User: The target is NAD(P)H-hydrate epimerase from Leuconostoc kimchii.

Target sequence: MQLVTAAEMQTIDNYTVETIGMPQDVLIERAAMSVIDVIGAGHFNLDHILVLAGLGNNGADGVAISRLLYAQGFNVSLQFVGNVTRAKDSVKRQLDIIEKYGLVRAEKSDFNEATLIIDAIFGTGLNNLLPEGLQKMIKAANHIEKTVIAVDTPTGIDATTGEVRGAALKAHTTVTFGYNKIGLTQRVGGYLSGNVIVKDIGLLTPQDFNFSLPDKENSPSVATS

Starting minibinder sequence: MSEEKEAQLEAIEEINEAVRESSGEDWEQYDLITPDGHVVAKQVMPEETAEEAEEIAKKYGLKLVPVDESQ

Backbone model:
């Protein structure tokens, strides 16, 4: 299986949206549906699902996941991490939609009451140390040892190196899109990512794209496709 | 070839050093972009660090833009 850096993944994502013209909301919906499929195939306790959404595209995926779960009748709390008024347009569009579905987002963390946490704070591409306040929240969440599904990448893991950027949420399962990331296969990053599931959401790789790592030719697990 | 990619990696590393040295509490999310708008990396940092990070980005021919202003 081809592994990518965070930068390579971002280039592929940009190519799909900006050069090919795939509508961003189509990718968001497919990403959200992929996470729902993983939830449905697992044996998770769905009595109270807490979705933690960031301000960028990972947060947009989180809001879309919340909408899909809410529409199916699940008990969903959606909490933003960061100042939602500073969120990307994709997040704001998804938020406007879910509010019309009738979901009122949560102000406070319900970590103790949650039976499943969806980590949609930061995905692939985060390269710097997390701010101290966010680190404290992550450490508190890990201390409670709730089951976590990470969207794209566990928050706090460098998708290229697998290093922890101050603190990282420990995921039971990580649903990542397009390609697996080098950092999620490293010792620490791999441990914190749990079971990594790669989902195709319709990303298109440029022809003759120069990957930093060679595909280990037929990835000896080619039978896995 | 890799010249532009190498400059982007150096920019990211230098910005990471600035964030590592900061202690601000009011963090926001930013995109590090090329002049034509391609997102190179996603960054999170205190607002007070963003001015220094923007200066670093400029040194490498890049822009640092808050995610709510990124296009």
């Amino acid at each position: 299986m081809q592994l990518v850096t965070a930068a390579e993944m971002q280039t592929i994502d940009n190519y799909t949206v900006e050069t090919i013209g795939m509508p961003q909301d189509v990718l968001i919906e497919r990403a959200a549906m992929s996470v729902i499929d993983v939830i449905g195939a697992g044996h998770f306790n769905l009595d109270h699902i807490l979705v933690l959404a960031g301000l960028g595209n990972n947060g947009a995926d989180g809001v879309a996941i919340s909408r899909l779960l809410y529409a199916q009748g699940f008990n969903v709390s959606l909490q933003f991490v960061g100042n939602v008024t500073r969120a990307k347009d994709s997040v704001k569009r998804q938020l406007d939609i879910i509010e019309k579905y009738g979901l009122v987002r949560a102000e406070k963390s319900d970590f103790n009451e949650a039976t499943l946490i969806i980590d949609a704070i930061f995905g692939t591409g985060l390269n710097n140390l997390l701010p101290e306040g966010l680190q404290k929240m992550i450490k508190a969440a890990n201390h409670i040892e709730k089951t976590v599904i990470a969207v794209d990448t566990p928050t706090g893991i460098d998708a290229t190196t697998g290093e922890v950027r101050g603190a990282a949420l420990k995921a039971h399962t990580t649903v990542t899109f397009g390609y697996n990331k080098i950092g999620l296969t490293q010792r620490v990053g791999g441990y914190l990512s749990g079971n990594v599931i790669v989902k195709d959401i319709g990303l298109l790789t440029p022809q003759d794209f120069n990957f930093s790592l060679p595909d280990k030719e037929n990835s000896p697990s080619v039978a896995t496709s | 070839m890799s010249e532009e990619k190498e400059a982007q990696l150096e920019a990211i590393e230098e910005i990471n050093e600035a964030v590592r040295e900061s202690s601000g509490e009011d963090w926001e999310q930013y995109d590090l972009i090329t002049p034509d708008g391609h997102v190179v990396a996603k960054q999170v940092m205190p607002e007070e660090t963003a001015e220094e990070a923007e200066e670093i980005a400029k040194k490498y021919g890049l822009k640092l833009v808050p995610v709510d202003e990124s296009q």

All structures and binding outcomes here are predicted rather than measured.

What does D68L do in a loop of the binder?

Model: It ranks just as poorly as the starting design. Neither aspartate nor leucine gives a reliable placement on the target, so there are no contacts to compare. The starting design remains the template, the design that new edits are made on.

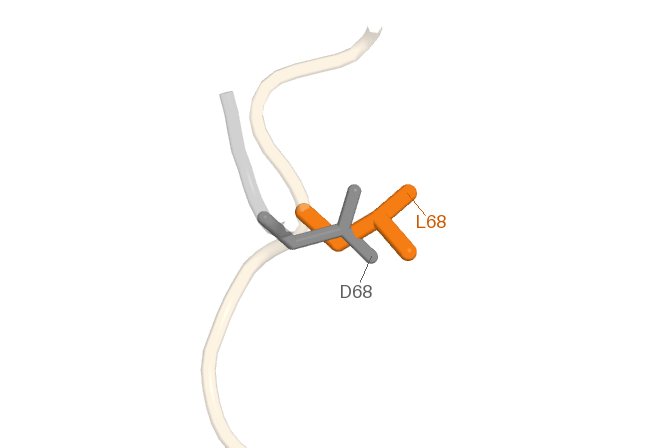
D68L is shown with the old binder laid onto the new pose, the old side chain gray and the new one orange; target residues, blue in close-ups, are too distant to appear. Only one of the repeated predictions is pictured each time, with dashes for its possible hydrogen bonds; the text counts only contacts that most of the models share.

User: What about Q43N, in the binder's second strand?

Model: The ranking stays equally poor. Shortening this amide side chain leaves the binder without a dependable pose, and the edit is dropped.

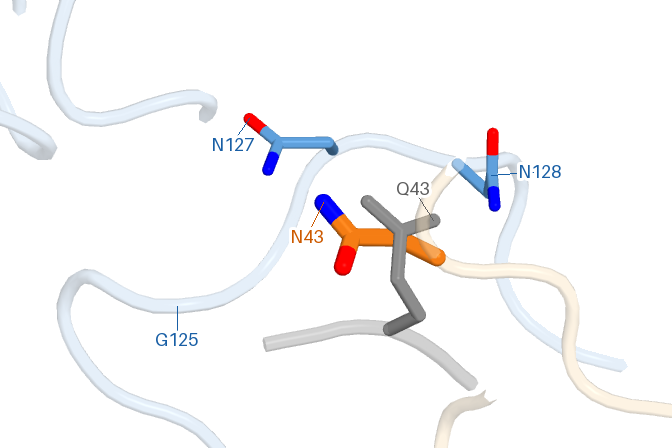
Q43N is shown with target G125, N127 and N128.

User: How do H38N in a loop and K42E in the second strand fare together?

Model: They are predicted to boost binding greatly. A credible pose now appears, with binder E42 lying against target G125 and forming backbone-to-backbone hydrogen bonds with target G125 and N127. Binder N38 only grazes target N14 and E18.

Backbone bonds do not require glutamate, so the charge reversal may help indirectly, and neither edit can take the credit alone. Both enter the template.

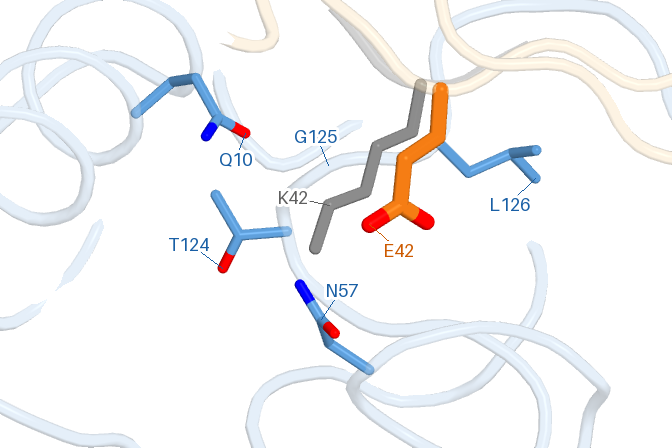
K42E is shown with target Q10, N57, T124, G125 and L126.

User: What happens with Q71R at the binder's C-terminus?

Model: It ranks about the same as the template. Binder Q71 brushes target K88 and D89, whereas R71 forms a salt bridge with target E18 and a backbone hydrogen bond to K88. Elsewhere, binder N16 gains a hydrogen bond to the backbone of target L129, and binder V39 loses its packing against target Q10. The gains and losses may cancel, and the template is unchanged.

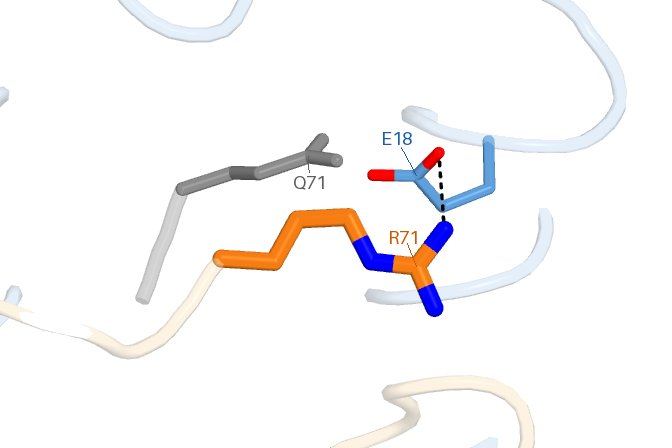
Q71R is shown with target E18.

User: And Q29Y, in the first strand?

Model: This design is expected to be a far weaker binder. Binder Q29 sits lightly against target L55, G56 and F122, but with tyrosine no reliable pose remains. An aromatic ring might seem suited to those nonpolar neighbors, but it may be too bulky for the space. The template keeps Q29.

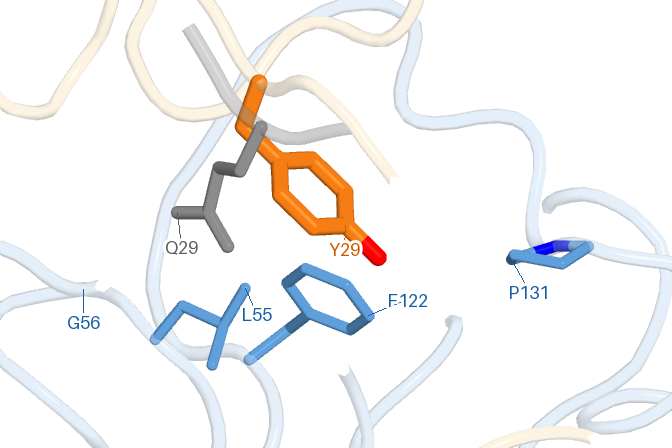
Q29Y is shown with target L55, G56, F122 and P131.

User: Suppose the loop edit P35E is combined with Q43K and Q71R?

Model: The combination ranks better and becomes the template. Binder Q43 only skims target L126, N127 and N128, while the longer K43 hydrogen-bonds to N127 and rests against N128. Binder R71 again pairs with target E18, and position 35 makes no lasting contact as proline or glutamate.

Since Q71R alone makes little difference, the closer fit of K43 is a plausible explanation, though this trial does not isolate it.

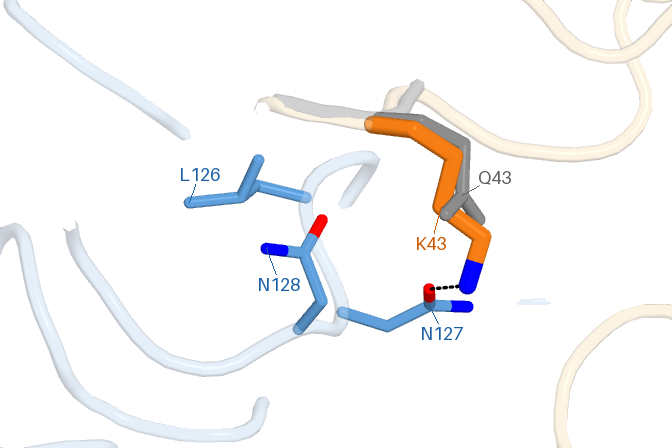
Q43K is shown with target L126, N127 and N128.

User: What comes of K5R in the first helix with V67I in the C-terminal loop?

Model: Predicted binding is essentially unchanged. Binder K5 hydrogen-bonds to target T11, whereas R5 forms a salt bridge with target E8 and a hydrogen bond with S212. Binder position 67 moves its packing from target K88 to L55. Binder N16 gains a hydrogen bond to target N127, but binder R20 approaches the like-charged target R165. These conservative edits seem to trade contacts evenly, and neither is kept.

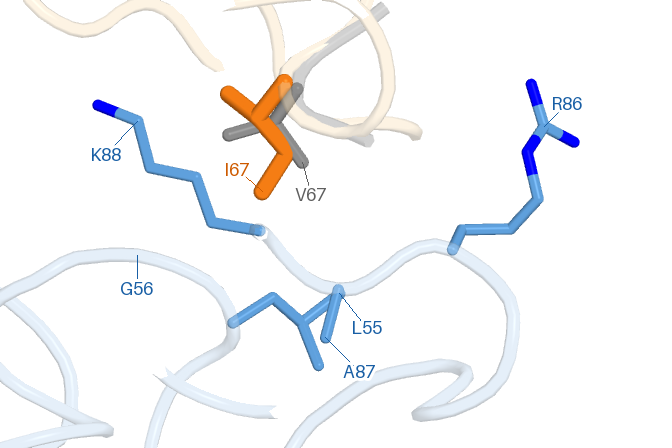
V67I is shown with target L55, G56, R86, A87 and K88.

User: How does D68Y do in that same loop?

Model: It is predicted to destabilize the complex severely. Binder D68 lies against target R86 and forms a salt bridge with it, while the tyrosine variant cannot be placed with confidence. Losing the negative charge, adding bulk, or both could be responsible. D68 stays.

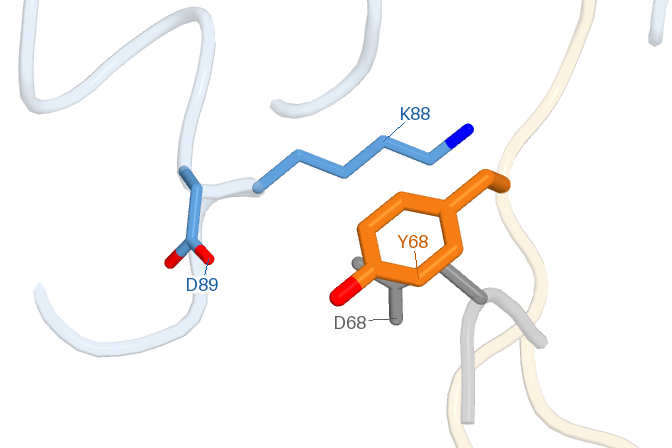
D68Y is shown with target K88 and D89, with the old binder laid onto the new pose.

User: What if K5R and V67I are joined by the loop edit D36N?

Model: That design ranks far worse and is set aside. The pose becomes unreliable, so nothing dependable replaces the contacts of binder K5 with target T11 and binder V67 with target K88.

K5R and V67I are tolerated as a pair, which points to D36N, at least in their company. Yet binder D36 has no persistent contact with the target, so the contacts do not explain the loss.

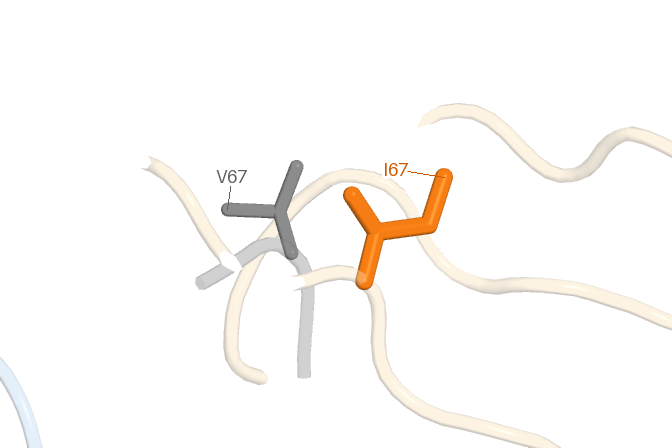
V67I is shown with the old binder laid onto the new pose and no target residue near enough to draw.

User: What about V44Q in the second strand, with D68N and S70D near the C-terminus?

Model: Together they are predicted to diminish binding. Binder V44 nestles against target F122, L126 and P131 and makes a backbone hydrogen bond to N128, while Q44 keeps only the F122 contact. Binder N68 exchanges the salt bridge with target R86 for a hydrogen bond to the backbone of A87, and position 70 loses its faint contact with target K88.

The pose also shifts: binder M1 engages target Q207, D208 and F209, while binder N16 and W27 lose contacts. A polar amide on a hydrophobic patch and a missing charge pair are both plausible costs, but they cannot be separated here. The template stands.

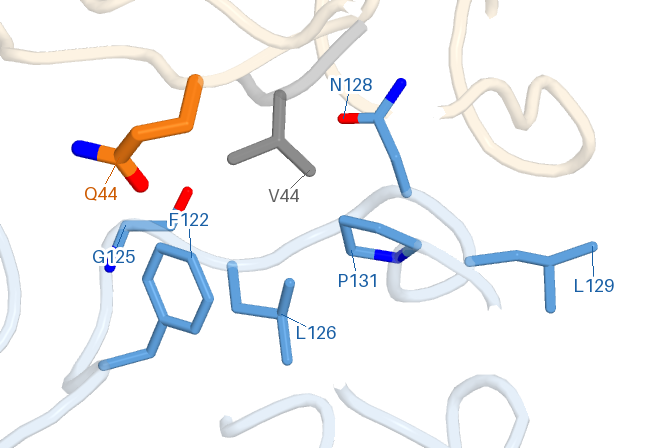
V44Q is shown with target F122, L126, N128 and P131, among others.

User: How do K5R and V67I fare with the loop edit S23E?

Model: The design ranks about level with the template, which is retained. Binder position 5 leaves target T11 for E8, F209 and the backbone of N210, while I67 rests against target K88 as valine does. Binder A41 gains a backbone hydrogen bond to target Q10 as V39 loses its packing there, and binder R20 again nears target R165. Position 23 has no stable target contact either way, which may be why it tolerates the added charge.

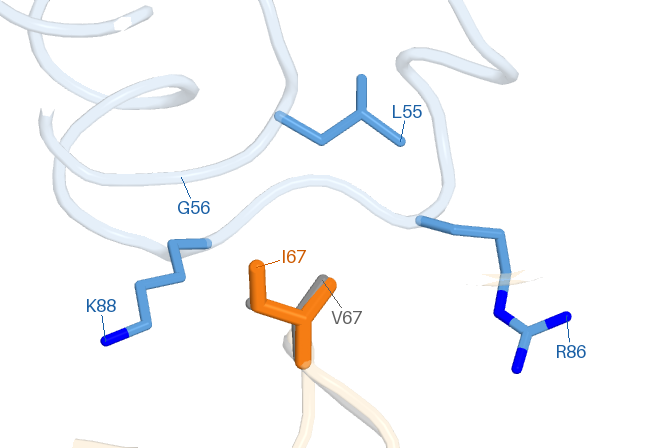
V67I is shown with target L55, G56, R86 and K88.

User: And K5R paired with E28F in the first strand?

Model: Binding is expected to stay about the same. Binder F28 packs against target R86 in place of the E28 salt bridge, and binder R5 trades a hydrogen bond to target T11 for packing against T11, P206 and F209 and a salt bridge with D208. The pose moves, giving binder M1 new contacts while N16 and W27 lose some. These changes may offset one another, and neither edit is carried forward.

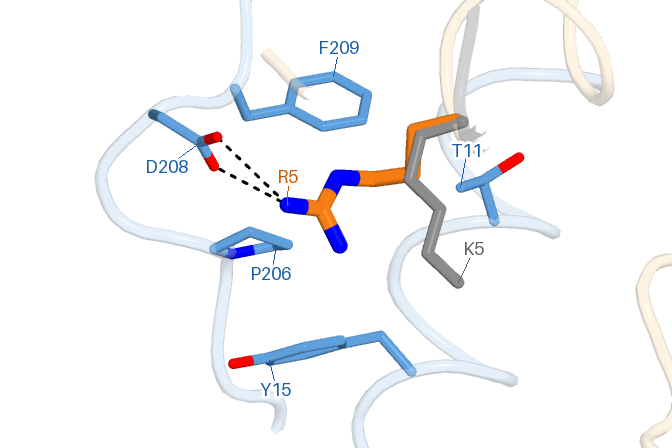
K5R is shown with target T11, Y15, P206, D208 and F209, with the old binder laid onto the new pose.

User: What does V67S do on its own?

Model: It is expected to make a weaker binder. Binder V67 packs against target K88, whereas serine hydrogen-bonds to the backbone of target R86. Binder E25 and D68 gain contacts, but binder V39 and K43 lose their packing against target Q10 and N128, respectively. Since isoleucine is tolerated in two combinations, this position seems to prefer a nonpolar side chain, which can lie along the hydrocarbon part of a lysine. V67 stays.

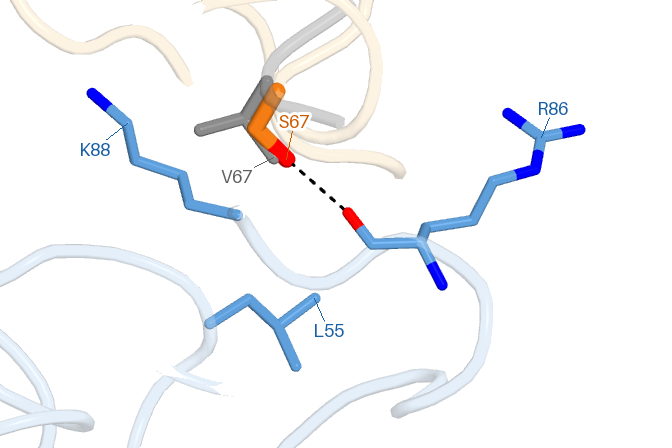
V67S is shown with target L55, R86 and K88.

User: What is the effect of R20E in the first helix?

Model: It is predicted to diminish binding sharply. Binder R20 has no consistent target contact in the template, yet glutamate leaves no trustworthy pose. The contacts offer no explanation, though the charge reversal might disturb the binder itself. The template keeps R20.

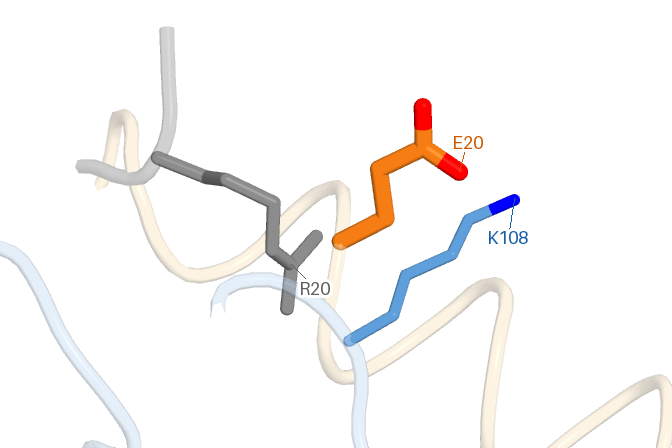
R20E is shown with target K108, with the old binder laid onto the new pose.

User: How about E25H, in the loop before the first strand?

Model: It ranks slightly worse and is not kept. Binder E25 forms a salt bridge with target K136 while lying against the like-charged E132. Histidine only grazes E132 and loses the bridge, and binder K43 loses its packing against target N128. Those losses may narrowly outweigh the relief from repulsion.

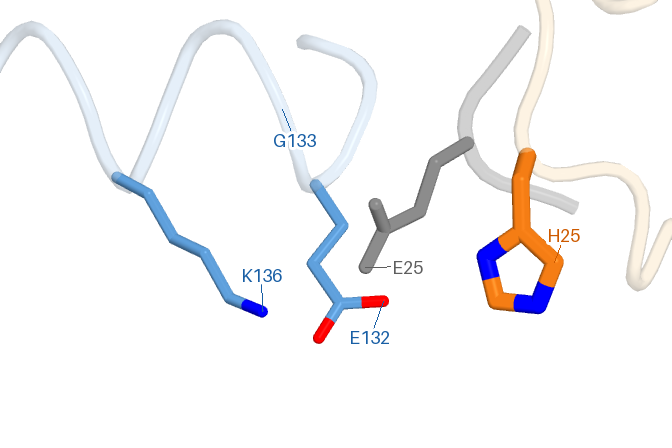
E25H is shown with target E132, G133 and K136.

User: And V39L, in the loop before the second strand?

Model: It is predicted to stabilize the complex slightly, and it joins the template. Like valine, binder L39 packs against target Q10 and makes a backbone hydrogen bond to N14. The partners are unchanged, so they do not explain the gain, although the larger side chain may fit that target helix a little more snugly.

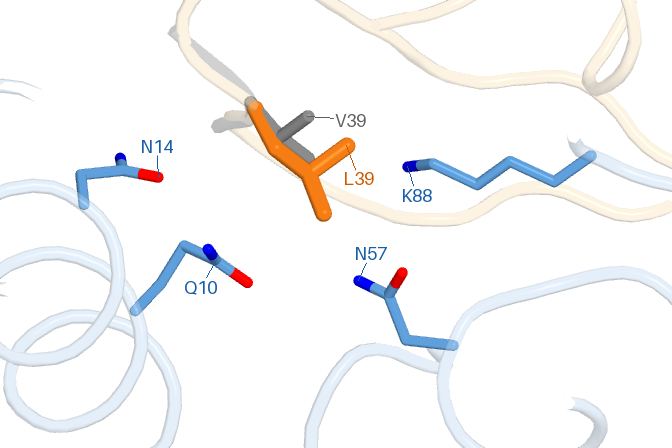
V39L is shown with target Q10, N14, N57 and K88.

User: Which design is best overall, and what does this target want from a binder?

Model: The best design carries P35E, H38N, V39L, K42E, Q43K and Q71R. It ranks far better than the start, and its predicted interface is moderately confident.

Its sequence is: MSEEKEAQLEAIEEINEAVRESSGEDWEQYDLITEDGNLVAEKVMPEETAEEAEEIAKKYGLKLVPVDESR

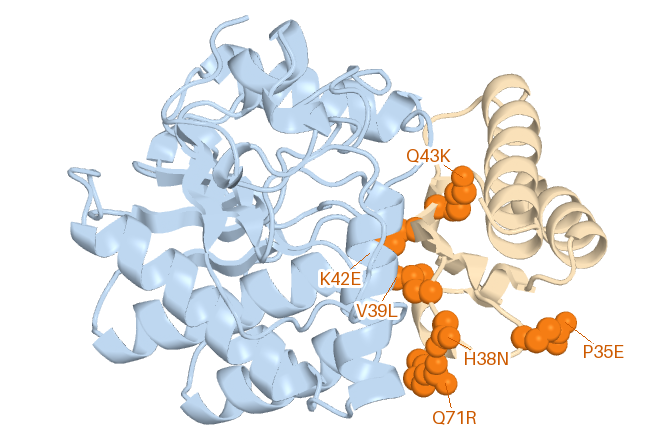
The whole final complex is shown with the target pale blue, the binder pale orange and the side chains that differ from the start as orange spheres.

The predictions favor a binder strand laid along the target loop from G125 to N128. Binder E42 supplies backbone hydrogen bonds, the long, polar K43 reaches target N127 and N128, and the nonpolar V44 covers target F122, L126 and P131. Binder I12 and N16 support the same loop, the aromatic W27 covers target V81, G82, P131 and L134, and leucine is slightly preferred to valine at binder position 39, against target Q10.

Around this core, the predictions favor nonpolar packing at binder position 67 and complementary charges: binder D68 and E28 with target R86, binder D31 with target K88, and binder E25 with target K136. Binder R71 pairs with target E18, although that edit alone brings no clear gain.

They disfavor tyrosine at binder positions 29 and 68, serine at 67, the combination of V44Q, D68N and S70D, and, mildly, histidine at 25. They also favor keeping binder R20 and D36, since even residues without lasting target contacts can matter greatly to predicted binding.